The surface we are looking at is largely helical: a strip of hydrophobic side chains, with a cluster of acidic ones toward one end. It belongs to a signal peptide binding domain-containing protein from Prochlorococcus, and a 73-residue minibinder covers it with its second and third helices.

The target sequence, possibly one domain of the protein: MEELTYKDLSNKELDTLKDMYISSRVNSMTETDLRKFVKEIIIDQIKGTVGNAEEKEAWEEIKDHFSEDLSTKILEVKEKCNKNPKVEQKSQEEIEFDRRLGLLKQQQEDESSKDMW

The starting binder: SGIDDLFREARAAVERSGSRELGRLLAILMEMNMRARARARGGSPEHRERYERFRRRAMEALMALYAIAMRQS

Backbone model:
Amino acid sequence: MEELTYKDLSNKELDTLKDMYISSRVNSMTETDLRKFVKEIIIDQIKGTVGNAEEKEAWEEIKDHFSEDLSTKILEVKEKCNKNPKVEQKSQEEIEFDRRLGLLKQQQEDESSKDMW
Amino acid sequence: SGIDDLFREARAAVERSGSRELGRLLAILMEMNMRARARARGGSPEHRERYERFRRRAMEALMALYAIAMRQS
């Protein structure tokens, strides 16, 4: 006669047990556990962006966080993500400039009604 | 509202504890809540669903943050 289920509890008893469960889970969290959990929340917000507006908001937060170090971080990212960085990139400030200019022109054509920058 | 009350209580506990680490985590959650809520108020159903998901997880994080801060006080 050991098979108790939630049906054997009153609504008040079940709610109390649920409160005990919640408190137990929360009170057992360490600061390390909390940091990991907050990291997961941040990941969802920064990488789980949907659409251009959210991406711009995530970008603004990244920019504010790194502040004057942002340029350095961007260079680190480009170096890390390039397959063959030695070969092309230097004399290629102009190629990168042209690529960015092309993106700006494309962006300008796609959004012919907006004038903010 | 539930999350605003949690922020108020967690903030008081963190201030009492003096923990800089908990203070930084609280500030992060607070900023994220302000942004996600603002987008949900002016946005699509997808933004509202996203905020509700964030809100549930943030409230759990705030309760844990409060408990840790109280232990450190």
């Amino acid at each position: 006669m050991e098979e108790l289920t939630y049906k054997d509890l009153s609504n008040k008893e079940l709610d109390t047990l649920k409160d005990m469960y919640i408190s137990s889970r929360v009170n057992s969290m360490t600061e390390t556990d909390l940091r990991k959990f907050v990291k997961e929340i941040i990941i969802d917000q920064i990488k789980g962006t949907v659409g251009n507006a959210e991406e711009k908001e995530a970008w603004e937060e990244i920019k504010d966080h790194f502040s004057e170090d942002l340029s350095t971080k961007i260079l680190e990212v480009k170096e890390k993500c390039n397959k063959n960085p030695k070969v092309e990139q230097k004399s290629q400030e102009e190629i990168e400039f042209d690529r960015r200019l092309g993106l700006l022109k494309q962006q300008q054509e796609d959004e012919s009604s907006k004038d903010m920058w | 509202s539930g999350i605003d009350d949690l922020f108020r209580e967690a903030r008081a506990a963190v201030e009492r504890s003096g923990s800089r680490e908990l203070g930084r985590l609280l500030a992060i959650l607070m900023e994220m809540n302000m942004r996600a809520r603002a987008r949900a108020r002016g946005g699509s159903p997808e933004h509202r669903e996203r905020y509700e998901r964030f809100r549930r997880r943030a409230m759990e994080a705030l309760m844990a943050l409060y408990a840790i801060a109280m232990r450190q006080s």

All structures and binding outcomes here are computed predictions, not measurements. We compare each mutant with the parent sequence, meaning the best design so far. Residues are the binder's unless I assign them to the target.

## H47R and L65V

We begin with H47R and L65V, both in helix 3, and predicted affinity is higher. H47 has no steady partner, whereas arginine forms a salt bridge with target E57. Valine keeps leucine's contact with target L34. On helix 2, R39 also engages target E57, and R35 moves its salt bridge from target E61 to target D64. Added positive charge plausibly suits this acidic patch, though we cannot separate the two mutations. Both carry forward.

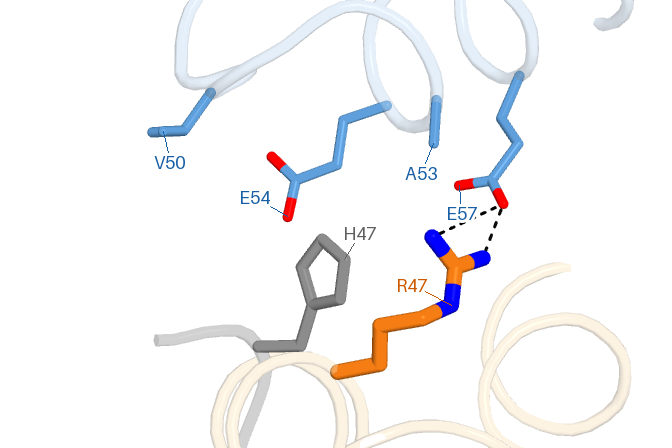
H47R near target V50, A53, E54 and E57, with the old side chain gray, the new one orange and target residues blue. Only one of the repeated predictions is pictured each time, with dashes for its possible hydrogen bonds; the text counts only contacts that most of the models share.

## E21V and L29S

With E21V and L29S in helix 2, the mutant is expected to be a far weaker binder. It cannot be placed reliably, so we reason from the parent sequence. Valine cannot make E21's salt bridge to target R35, and serine puts a small polar group where leucine meets target V38. Either loss could matter, and we keep neither mutation.

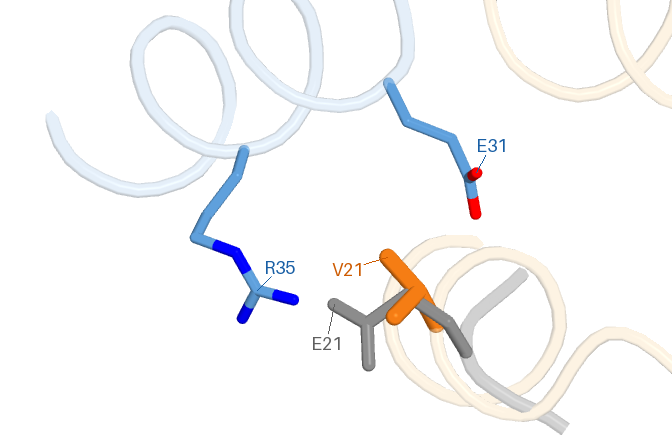
E21V, overlaid on the parent pose, beside target E31 and R35.

## A61Y and M63Y

The helix 3 pair A61Y and M63Y scores far below the parent sequence and is dropped. A61 sits against target F37, while M63 only grazes target I22 and V26. No dependable complex emerges for the mutant, but a tyrosine ring may well overfill the space that alanine's methyl group occupies.

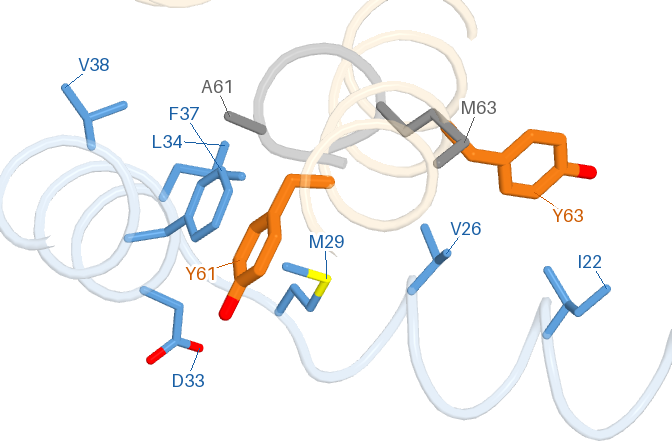
A61Y and M63Y among target I22, V26, M29, L34 and F37.

## R35E and A36Q

Back in helix 2, R35E with A36Q is expected to hurt binding. R35 lies against target E61 and pairs with target D64; glutamate gives up that salt bridge and brings a like charge near target E61. Glutamine turns alanine's marginal contact with target Q45 into a hydrogen bond, but the charge reversal probably outweighs it. The parent sequence stays.

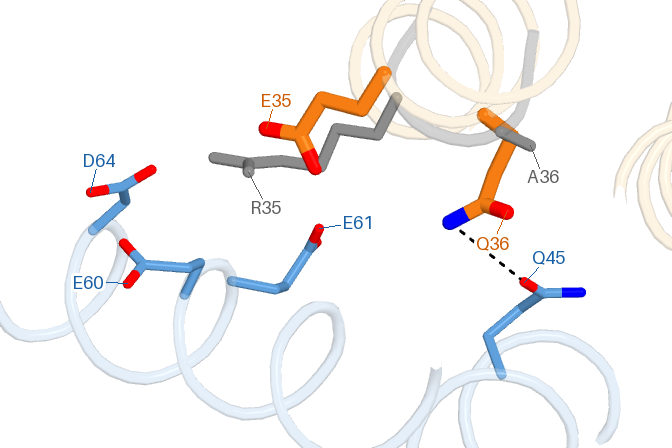
R35E and A36Q with target Q45, E60, E61 and D64.

## E46R

For E46R alone, in helix 3, predicted affinity is higher. The glutamate makes no lasting contact. Arginine forms a salt bridge with target E54 and reaches the neighboring loop, resting on target V50 and hydrogen bonding to the backbone of target G48. A long, positive side chain appears to suit this acidic neighborhood, and R46 joins the parent sequence.

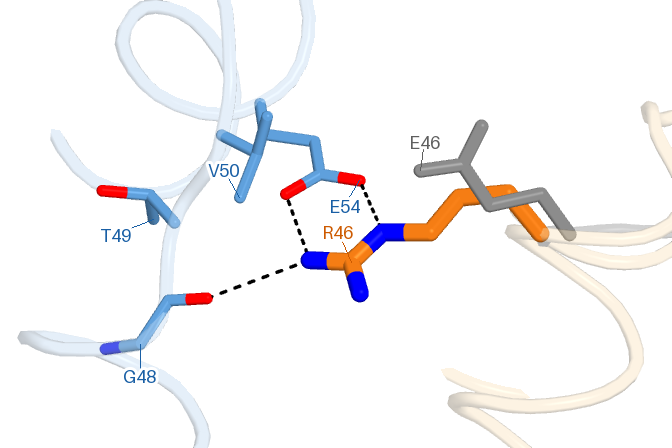
E46R beside target G48, T49, V50 and E54.

## E60I

Further along helix 3, E60I gives what is expected to be a stronger binder. Glutamate touches target F37 and forms a salt bridge with target R25; isoleucine keeps only the contact with the ring. Elsewhere, E21 and L22 settle against target E31 as I68 leaves it. A nonpolar neighbor for the ring seems worth more than the ion pair, and we carry I60 forward.

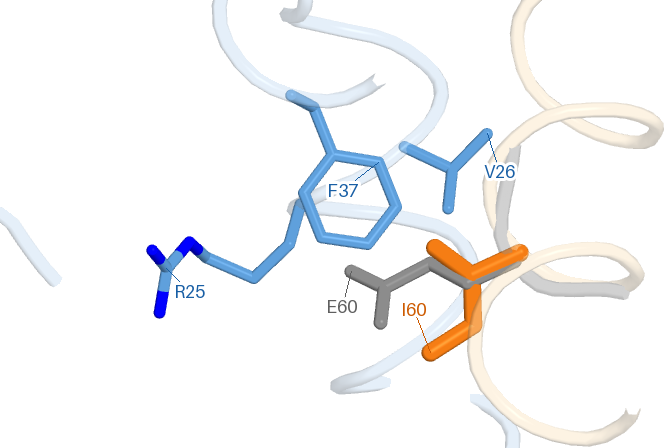
E60I with target R25, V26 and F37.

## R46V and A61M

Combine R46V and A61M in helix 3, and predicted affinity is far lower. There is no trustworthy pose to inspect. Valine cannot replace arginine's salt bridge to target E54, and methionine may crowd target F37 where alanine fits. Either could be responsible, and both are set aside.

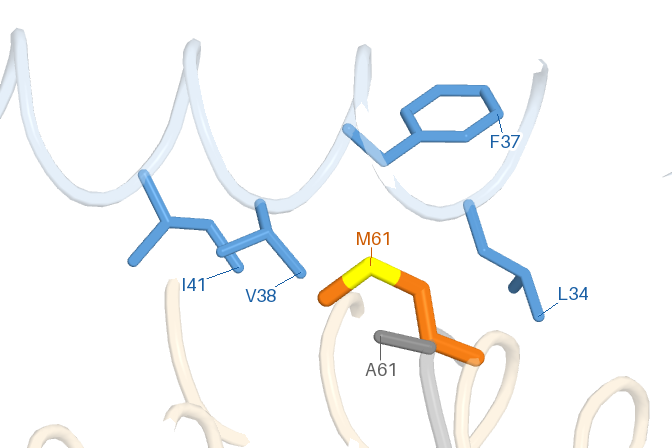
A61M among target L34, F37, V38 and I41.

## F54W and V65M

The mutant with F54W and V65M, also in helix 3, scores about level with the parent sequence, which we retain. Tryptophan covers target I41 and Q45 as phenylalanine does, and methionine takes over valine's contact with target L34. Nearby packing shifts, but both positions seem to accept a larger hydrophobic side chain.

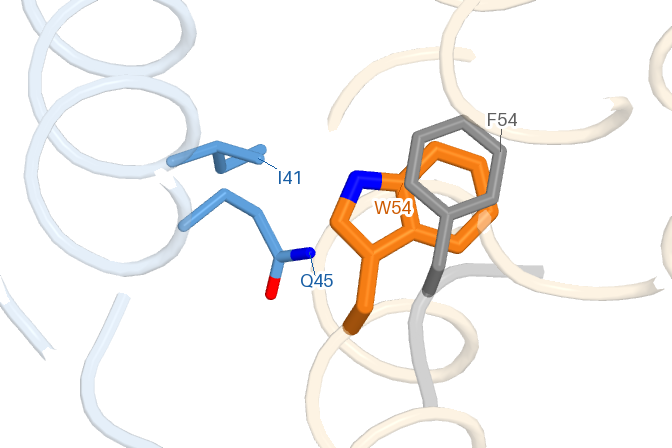
F54W next to target I41 and Q45.

## G2L and R47H

G2L, in the N-terminal loop, and R47H, in helix 3, leave predicted affinity about the same. Position 2 has no steady target contact either way. Histidine hydrogen bonds to target E57 in place of arginine's salt bridge, and R39 loses its own bridge to that residue. So arginine at 47 looks dispensable here, perhaps because R46 now supplies charge nearby. Neither mutation is adopted.

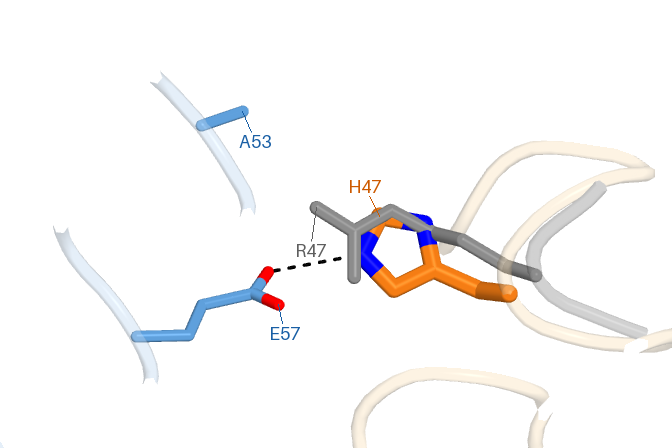
R47H beside target A53 and E57.

## R57M

In mid-helix 3, R57M is expected neither to help nor to hurt. Arginine lies across target F37 and I41 and ends in a salt bridge with target D44. Methionine touches the same residues without a charge, suggesting that packing is much of this position's job. We stay with R57.

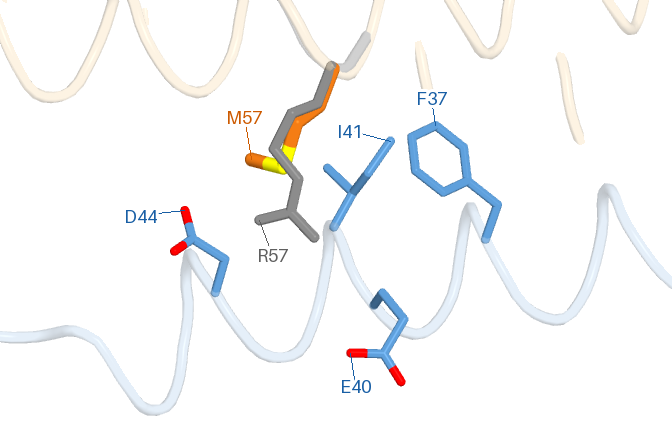
R57M with target F37, E40, I41 and D44.

## R57I and I68M

Together, the helix 3 mutations R57I and I68M score far below the parent sequence. Isoleucine still meets target F37 and I41 but loses target D44. Methionine at 68 spreads from target L34 onto target M29, T30 and E31, while E21 and L22 come off target E31 and V65 comes off target L34. It may be displacing its neighbors, though the branched isoleucine could also be at fault. We discard both.

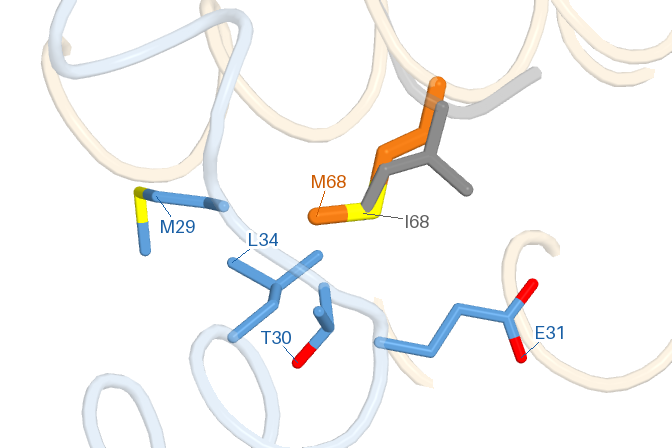
I68M among target M29, T30, E31 and L34.

## R35K

With R35K in helix 2, predicted affinity is essentially unchanged, and the parent sequence stands. Lysine stays against target E61 but lacks arginine's salt bridge to target D64. Set beside the mutant containing R35E, this suggests that positive charge matters more here than one particular pairing.

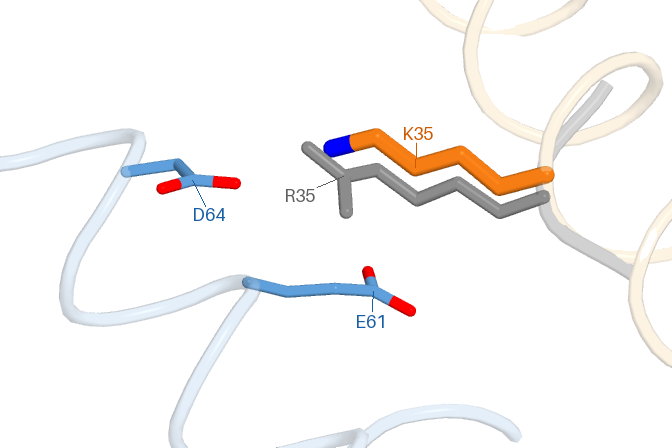
R35K near target E61 and D64.

## R50S and R57W

Putting R50S and R57W into helix 3 is expected to make a weaker binder. R50 pairs with target E54 and hydrogen bonds to the backbone of target Q45, a residue that serine hardly reaches. Tryptophan preserves packing on target F37 and I41, but not the bridge to target D44. Since R57M loses that bridge harmlessly, I suspect the loss of R50 or tryptophan's bulk. Neither mutation is kept.

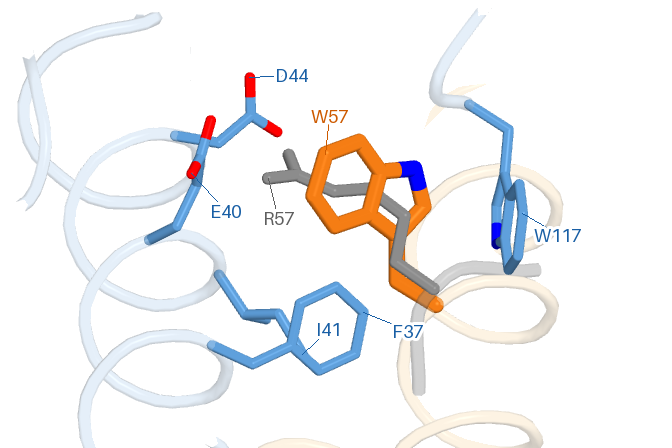
R57W with target F37, E40, I41, D44 and W117.

## F54M

On its own, F54M in helix 3 scores below the parent sequence. Phenylalanine spans target I41 and Q45, whereas methionine holds only the latter. On helix 2, I28 loses target I42 and M32 loses target Q45, and new polar contacts from R35 and Y51 apparently fail to compensate. With tryptophan tolerated earlier, a broad aromatic ring seems useful, so F54 stays.

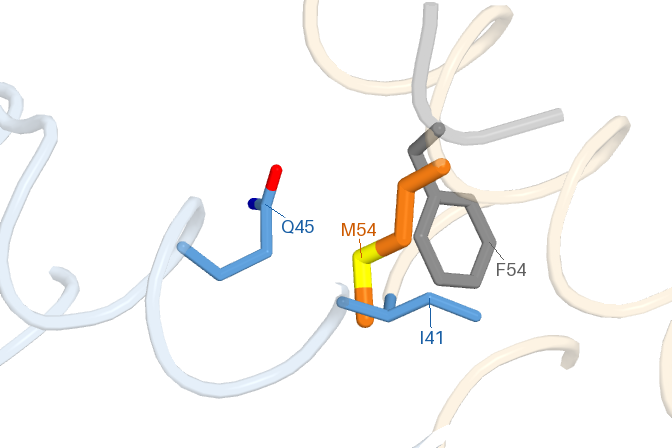
F54M next to target I41 and Q45.

## E21D

Shortening an acid in helix 2 with E21D makes little difference to predicted affinity. Aspartate loses glutamate's salt bridge to target R35 and its packing on target E31, yet remains near that residue's negative charge. The bridge therefore looks nonessential, which hints that its loss alone does not explain the E21V and L29S result. We keep E21.

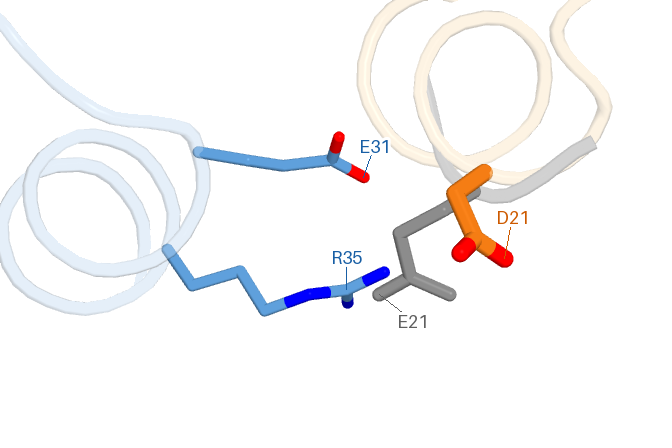
E21D beside target E31 and R35.

## R46K and A61R

R46K with A61R, both in helix 3, is expected to hurt binding greatly, and we adopt neither. The mutant's placement is too uncertain to read contacts from. Lysine preserves the charge that R46 offers target E54, while arginine at 61 brings bulk and charge to alanine's spot against target F37. Crowding there is the likelier cause, although position 61 never changes alone.

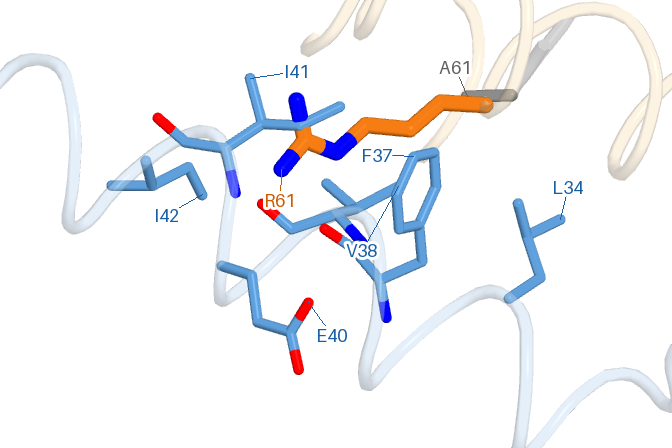
A61R, overlaid on the parent pose, among target L34, F37, V38 and I41.

## What this target wants

The best design carries E46R, H47R, E60I and L65V, and its predicted affinity is far higher than the starting binder's, with a confidently modelled interface.

Its sequence: SGIDDLFREARAAVERSGSRELGRLLAILMEMNMRARARARGGSPRRRERYERFRRRAMIALMAVYAIAMRQS

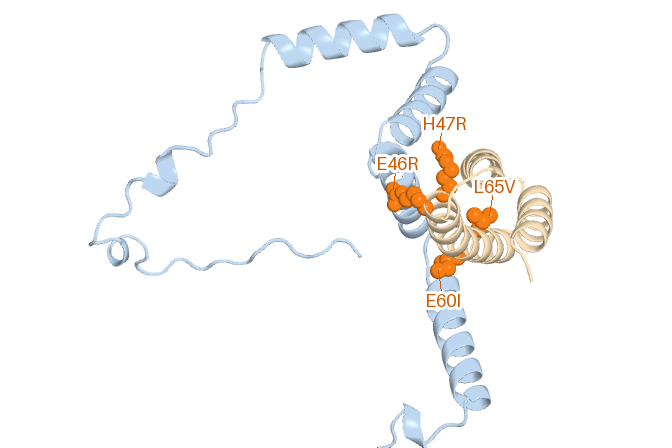
The final complex, with the target pale blue, the binder pale orange and side chains that differ from the start as orange spheres.

Along the hydrophobic strip, the predictions favor nonpolar side chains of fitting size. L25, V65 and I68 cover target L34, I28 and M32 meet target I42, and an aromatic ring at 54 spans target I41 and Q45. Against target F37, they favor isoleucine at 60 and a small alanine at 61, with a long, flexible arginine or methionine at 57. At the strip's end, R71 and Q72 supply hydrogen bonds.

Facing target E54, E57, E61 and D64, they favor positive charge. Arginine at 46 has the clearest support, joined by R39, R50 and either arginine or lysine at 35, while position 47 also accepts histidine.

They argue against an acid at 35, bulk at 61, serine at 29 or 50, and R57I combined with I68M. Each of those warnings comes from paired mutations, so the blame on any single residue remains an inference.